# Reshaping a nanobody against a small secreted Penicillium protein

The target is a small secreted protein from Penicillium, or possibly one domain of it. The binding site lies mostly on strands and loops, where aromatic side chains sit among polar and acidic ones.

Target sequence: MQISQLLLATGLFASSIFAAPIANSDWTIRDMKRVCNSENTSCTWTFGIDSGSGITDCTYVVEADDASHADGGLSKCGEYSVSSGWSGQFDPTNGFTTFSVVNDETRQQIWPGYEDSQLVSGEVVKPDQSYPPTALP

Starting nanobody (VHH): QVQLVESGGGLVQAGDSLRLSCAASGRKVIFVYMGWFRQAPGKERERVASILNNGTNIDYADSVKGRFTISRDNAKRTLYLQMNTLKPEDTAVYYCAALDELQSIYWGQGTQVTVSS

Backbone model:
């Protein structure tokens, strides 16, 4: 009886065990892949967003003429808002795509980037890319 | 208004080292991509090295791999290029470049590096 009461009190004490405050951990974009159709009018990006509380799977579609070199629109992936832009201004033979990934609830953001050379043949990008999130004002 | 200003260029001998710096000033933006580019007389501008805002996704031109090291300090808004084992073929004007989170592009005015044999 006392042991059960102590275990419940200890359990409540243990359930109040404070994990160390979670520092701002890097977000990881997992298993990034881009697949474009043969006409290059649609590119599908698939990836996981891992901010430390689980992985949100995202399918992000860019439809445009020359879609692999086009800006993408704003789209939702779970609690995240995602958009993209492509730039070839530094090297038109190896441009890169920048994503904006915003957690709409916590108002934190990262800007993942991928060079065209990482995405040849629709290969999964390895290693996964991690970024420290920035608080939005 | 954002400005990039390079420093650290000069005249050195083959085998020497130099460290270039590129300081950003003006409106605070997020540079999602930064890079060093160079242009030798009579040649097209070429990418030397690039670095993403995570500080770990880095790419080098084949001609500088193993000799040059790019790094960035986001708190100081500064990009670096450590150039070791310099060769006369590294003689060029070196430019800092960046792309911000709104896809705006910025170039520095360049710093001369001259490597004598």
């Amino acid at each position: 009886m006392q042991i059960s009461q102590l275990l419940l009190a200890t359990g409540l004490f243990a359930s109040s065990i404070f994990a160390a405050p979670i520092a701002n951990s890097d977000w990881t974009i997992r298993d990034m892949k881009r697949v474009c159709n043969s006409e290059n009018t649609s590119c599908t990006w698939t990836f996981g967003i891992d901010s430390g509380s689980g992985i949100t799977d995202c399918t992000y579609v860019v439809e445009a003429d020359d879609a692999s070199h086009a800006d993408g629109g704003l789209s939702k992936c779970g609690e995240y808002s995602v958009s993209s832009g492509w730039s070839g201004q530094f090297d038109p033979t190896n441009g890169f795509t920048t994503f904006s990934v915003v957690n709409d609830e916590t108002r934190q953001q990262i800007w993942p980037g991928y060079e065209d050379s990482q995405l040849v043949s629709g290969e999964v990008v390895k290693p996964d890319q991690s970024y420290p999130p920035t608080a939005l004002p | 208004q954002v400005q990039l200003v390079e420093s650290g260029g000069g005249l050195v001998q083959a085998g020497d080292s130099l460290r270039l710096s590129c300081a950003a000033s003006g409106r605070k933006v997020i540079f999602v991509y930064m890079g060093w580019f160079r242009q030798a007389p009579g040649k097209e501008r070429e990418r030397v090295a690039s670095i993403l805002n995570n500080g770990t996704n880095i790419d080098y031109a084949d001609s500088v791999k193993g000799r040059f090291t790019i790094s960035r300090d986001n708190a100081k808004r500064t990009l670096y290029l450590q150039m070791n084992t310099l060769k006369p073929e590294d003689t060029a004007v070196y430019y800092c470049a960046a792309l911000d989170e709104l896809q705006s592009i910025y170039w520095g005015q360049g710093t001369q590096v001259t490597v004598s044999s």

Nothing here was made or measured in a laboratory; all structures and binding effects were computed. Residues are numbered sequentially along each chain, without an antibody numbering scheme.

In the starting model, target F90 was surrounded by binder Y33, F37, A97, L99, I105 and W107, while target W111 met binder I30, V32 and E101. The binder's CDR2 loop supplied hydrogen bonds to target E115, Q129 and S130. Each mutant was built on, and compared with, the best design so far, called the parent.

## 1. E101L

Binder E101, in CDR3, rested against target W111. Leucine was predicted to bind worse and was dropped. The mutant could not be placed reliably on the target, so its contacts offered no explanation.

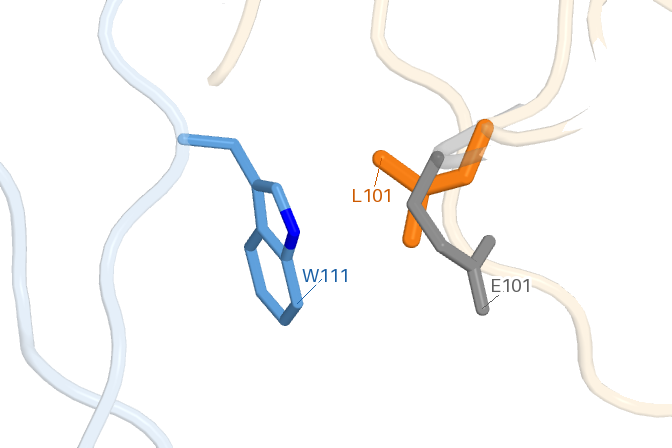
E101L beside target W111, with the old side chain in gray, the new one in orange and target residues in blue. Only one of the repeated predictions is pictured each time, with dashes for its possible hydrogen bonds; only those that persist from model to model count as bonds in the text.

## 2. I58T

Binder I58, in CDR2, had no lasting contact with the target. Predicted affinity rose with threonine, and this mutant became the parent. T58 made no lasting contact either, so any benefit was presumably indirect.

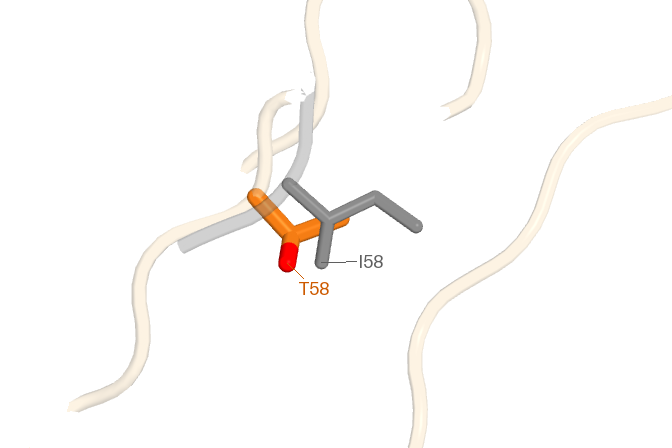
I58T, with no target residue near enough to draw.

## 3. L52Y and A97Q

Binder L52, in CDR2, lay against target F96 and G113, and A97, in CDR3, touched target F90. The double mutant was expected to be a far weaker binder and was discarded. No dependable pose emerged. Either larger side chain may have crowded the interface, but their effects could not be separated.

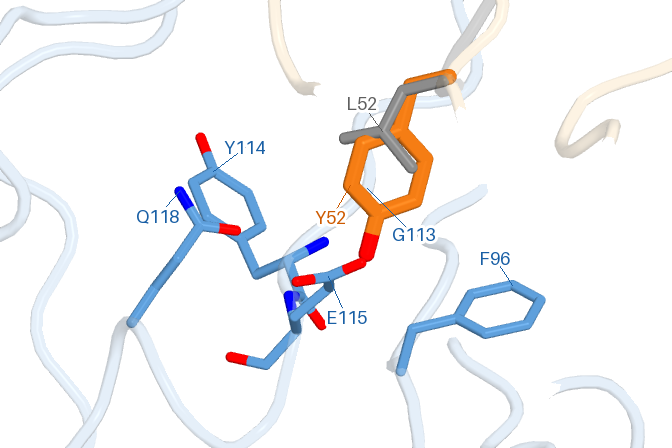
L52Y with target F96, G113, Y114, E115 and Q118.

## 4. N54D and I105G

Binder N54, in CDR2, touched target Y131, while I105, in CDR3, met target Q89 and F90. Together the mutations were predicted to strengthen binding, and both were kept.

D54 only grazed target Q129 and S130, and binder L52 left target G113. However, binder G105 and Q103 formed backbone hydrogen bonds to target Q89, and binder V32 and L99 reached target F96 and S87, respectively. Glycine may have let CDR3 settle closer, although neither mutation was tried alone.

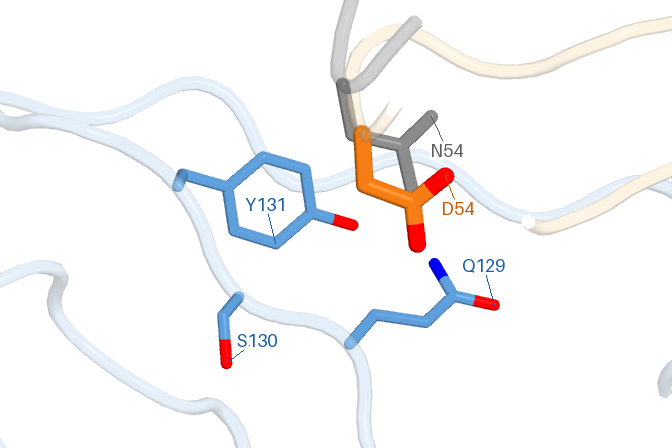
N54D with target Q129, S130 and Y131.

## 5. V32F and Q103Y

Binder V32, in CDR1, contacted target F96 and T98. Q103, in CDR3, touched target G85 and made its backbone bond to Q89. Predicted affinity fell sharply, and the parent stayed.

F32 met target T98 and W111. Y103 lay against target G85 and S87 and hydrogen-bonded to the G85 backbone, but the Q89 bond disappeared. Binder E101 also lost target W111. The bulky rings may have displaced more useful interactions than they added.

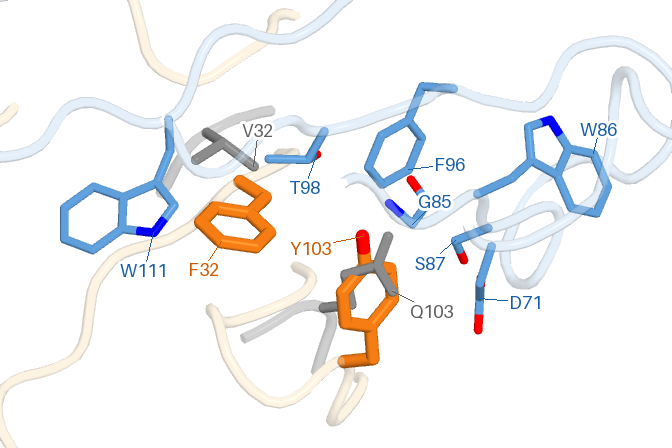
V32F and Q103Y with target residues including G85, S87, F96, T98 and W111.

## 6. T58I and Q103R

Binder T58, which had no steady partner, reverted to isoleucine, while Q103, beside target G85 and Q89, became arginine. The pair was expected to reduce affinity and was not kept.

R103 still touched target G85 but lacked the backbone bond to Q89. A salt bridge appeared between binder R47 and target D91. Undoing I58T, losing the Q89 bond, or both could account for the decline.

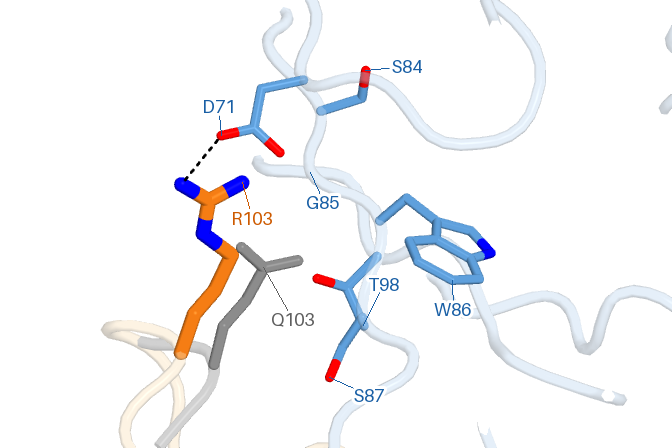
Q103R with target residues including D71, G85 and S87.

## 7. S50Y

Binder S50, in CDR2, hydrogen-bonded to target E115. Tyrosine left predicted affinity about the same, so serine stayed. Y50 leaned on target F96 and E115 and bonded to Q118, while binder N57 lost its bond to target Q129. These and other gains and losses may have cancelled out.

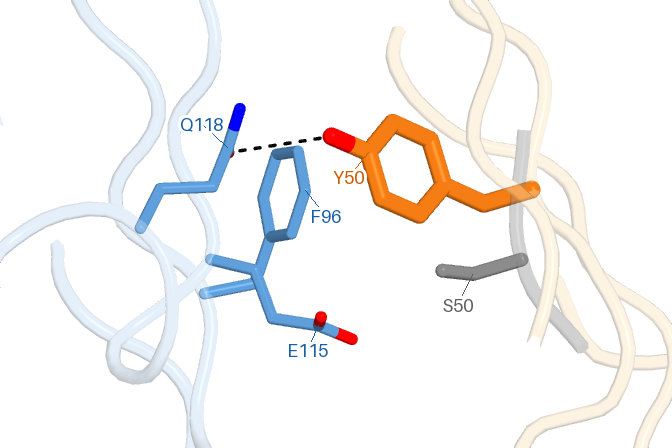
S50Y with target F96, E115 and Q118.

## 8. S50T and Y106S

Binder S50, the partner of target E115, changed along with Y106, a CDR3 residue that only brushed target F90. The mutant was predicted to bind about as well as the parent and was not adopted. Threonine's hydroxyl preserved the E115 bond and S106 remained marginal, which probably explains the lack of change.

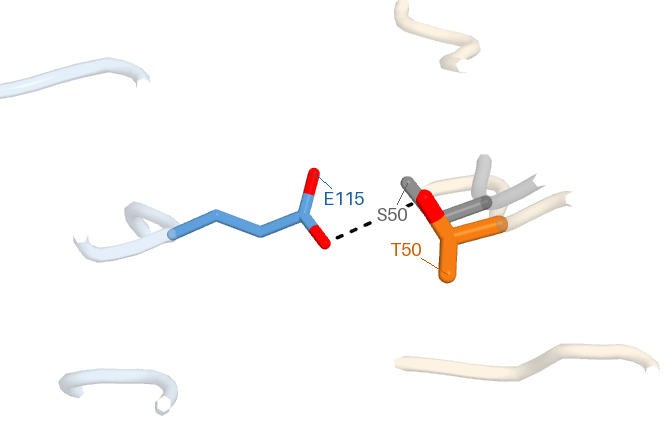
S50T with target E115.

## 9. E101R

Arginine reversed the charge of binder E101, next to target W111. This mutant was predicted to bind far worse and was rejected. R101 still lay against W111, so the contacts did not explain the loss. Its positive charge or greater length may have suited the surroundings poorly.

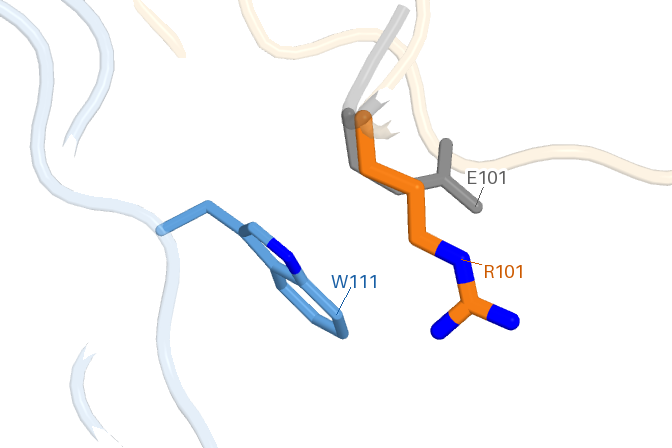
E101R with target W111.

## 10. L99I

Binder L99, in CDR3, sat among target S87, Q89, F90 and F96. Isoleucine was predicted to weaken binding, and the parent was retained. I99 held the other contacts but lost S87, and binder G105 lost its bond to target Q89. Branching closer to the backbone may have spoiled the fit.

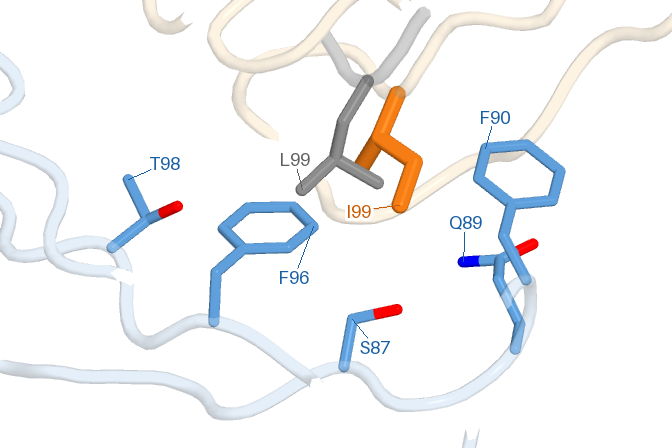
L99I with target S87, Q89, F90, F96 and T98.

## 11. L99V

Valine shortened the same binder leucine, which spanned target S87, Q89, F90 and F96. Predicted affinity fell, and the mutation was dropped. Like isoleucine, V99 missed S87, suggesting that reaching this serine mattered.

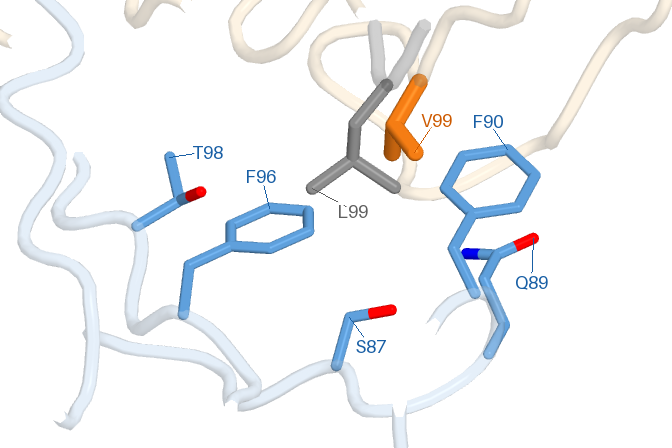
L99V with target S87, Q89, F90, F96 and T98.

## 12. L99E

Glutamate put a charge where binder L99 touched both polar (S87, Q89) and aromatic (F90, F96) target residues. The mutant was expected to be a stronger binder and became the parent.

E99 hydrogen-bonded to S87 and Q89 while staying against both rings. Its methylene groups probably stood in for leucine, with the carboxylate satisfying the polar neighbours. Binder G105 lost its Q89 bond, but binder R47 gained a salt bridge to target D91, and binder L52 reached target G113 and Y114.

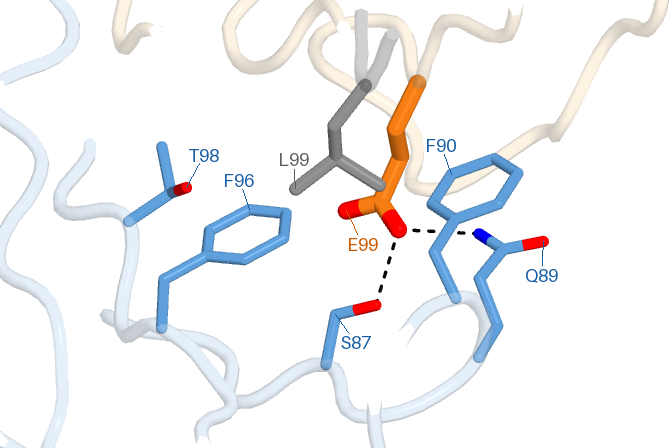
L99E with target S87, Q89, F90, F96 and T98.

## 13. N53S and N57S

In CDR2, binder N53 hydrogen-bonded to the backbone of target W111 and touched Y131, while binder N57 bonded to target Q118 and Q129. The serines were expected to enhance affinity, and both were carried forward.

S53 made only faint contact with W111 and Y131, S57 preserved the bonds to the glutamines, and binder D59 gained a hydrogen bond to target S117. Smaller side chains may have helped the loop seat itself, though neither mutation could be credited alone.

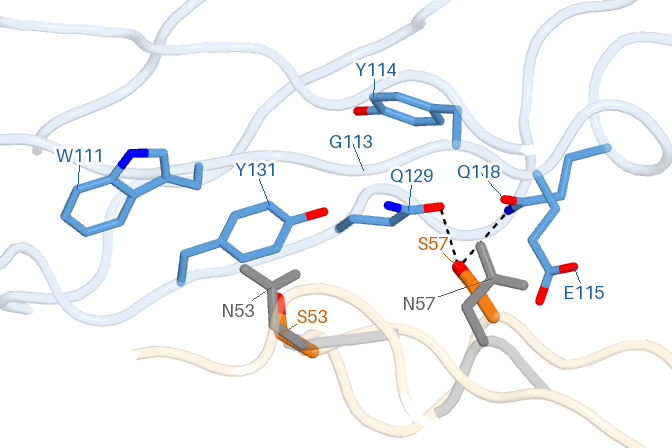
N53S and N57S with target residues including W111, Q118, Q129 and Y131.

## 14. E101Q

Glutamine removed the charge from binder E101, beside target W111, while keeping its shape. Predicted affinity hardly moved, and glutamate stayed. Q101 still met W111, although binder V32 no longer did. The negative charge appeared dispensable.

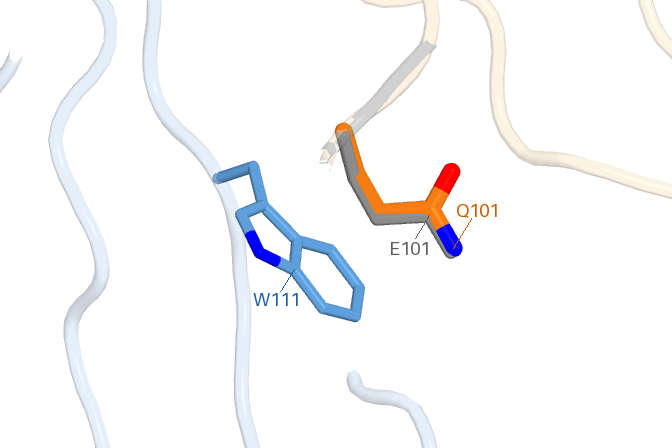
E101Q with target W111.

## 15. E99L

Binder E99, bonded to target S87 and Q89 and resting on F90 and F96, reverted to leucine. The reversal was predicted to weaken binding, so E99 remained. L99 touched S87 and both rings but could not make the hydrogen bonds, and the salt bridge from binder R47 to target D91 vanished. This supported the idea that glutamate's advantage lay in polar interactions.

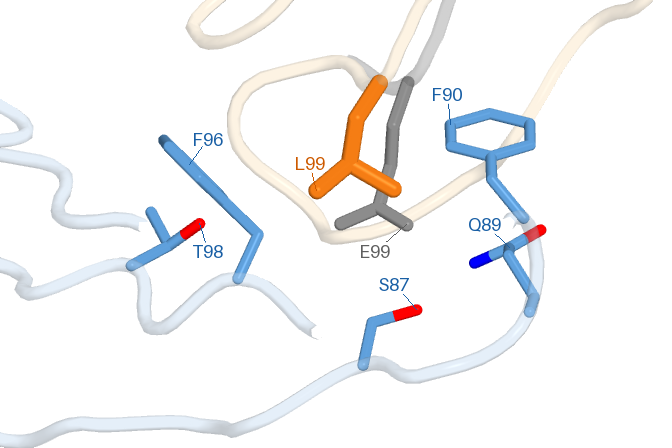
E99L with target S87, Q89, F90, F96 and T98.

## 16. E101S

Binder E101, against target W111, was cut back to serine. The mutant was expected to bind much like the parent, which was retained. S101 still touched W111, suggesting that a long side chain was unnecessary.

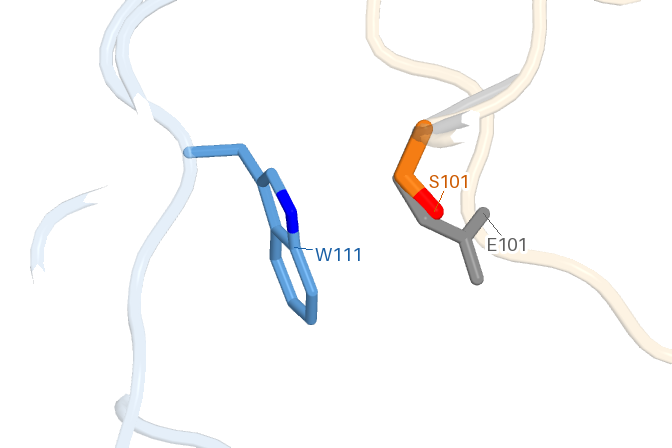
E101S with target W111.

## 17. D54L

Binder D54, in CDR2, lay against target Q129 and Y131 in this parent. Leucine was expected to reduce affinity and was not kept. L54 met target W111 instead, binder S53 bonded to the backbone of target G113, and binder D59 lost target S117. The hydrophobic side chain may have drawn the loop into a less favorable position.

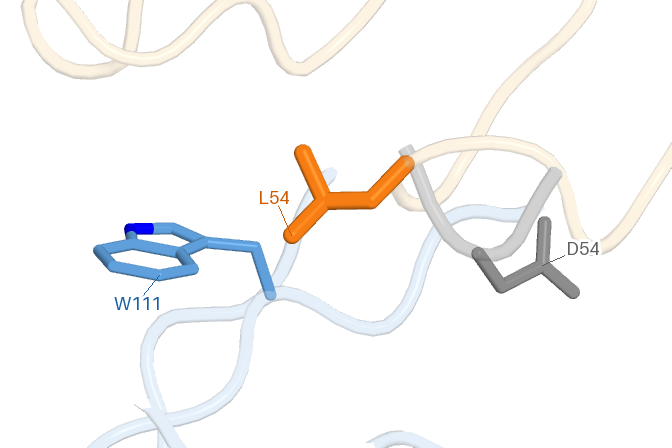
D54L with target W111, the old binder laid onto the new pose.

## The final design and what the target favors

The best design came from mutant 13 and carried N53S, N54D, N57S, I58T, L99E and I105G. It was predicted to bind far better than the starting nanobody, with a confidently modelled interface.

Final sequence: QVQLVESGGGLVQAGDSLRLSCAASGRKVIFVYMGWFRQAPGKERERVASILSDGTSTDYADSVKGRFTISRDNAKRTLYLQMNTLKPEDTAVYYCAAEDELQSGYWGQGTQVTVSS

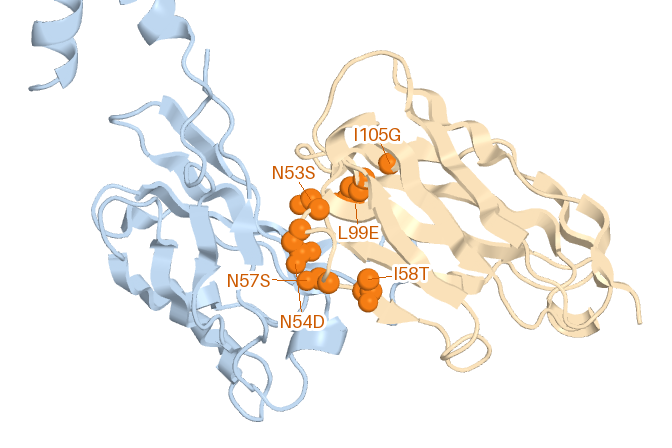
The final complex, with the target in pale blue, the binder in pale orange and side chains that differ from the start as orange spheres.

The predictions favor a binder that covers the target's aromatic residues and hydrogen-bonds to their polar neighbours. Binder Y33, F37, A97 and W107 surrounded target F90, while binder I30 and V32 covered target W111. The clearest preference was for glutamate at binder position 99, which combined packing against target F90 and F96 with bonds to S87 and Q89. Nearby, glycine at 105 accompanied a backbone bond from binder Q103 to target Q89, and framework R47 paired with target D91.

In CDR2, the predictions favor compact polar residues around L52: S53, D54, S57 and T58, although the serines were assessed only together. Position 50 accommodated serine, threonine or tyrosine. In CDR3, position 101 accepted glutamate, glutamine or serine.

The predictions argue against leucine and especially arginine at binder position 101, isoleucine or valine at 99, and leucine at 54. Enlarging 52 with 97, or 32 with 103, was particularly costly. Even beside the target's aromatic rings, a more hydrophobic side chain was no sure route to better predicted binding.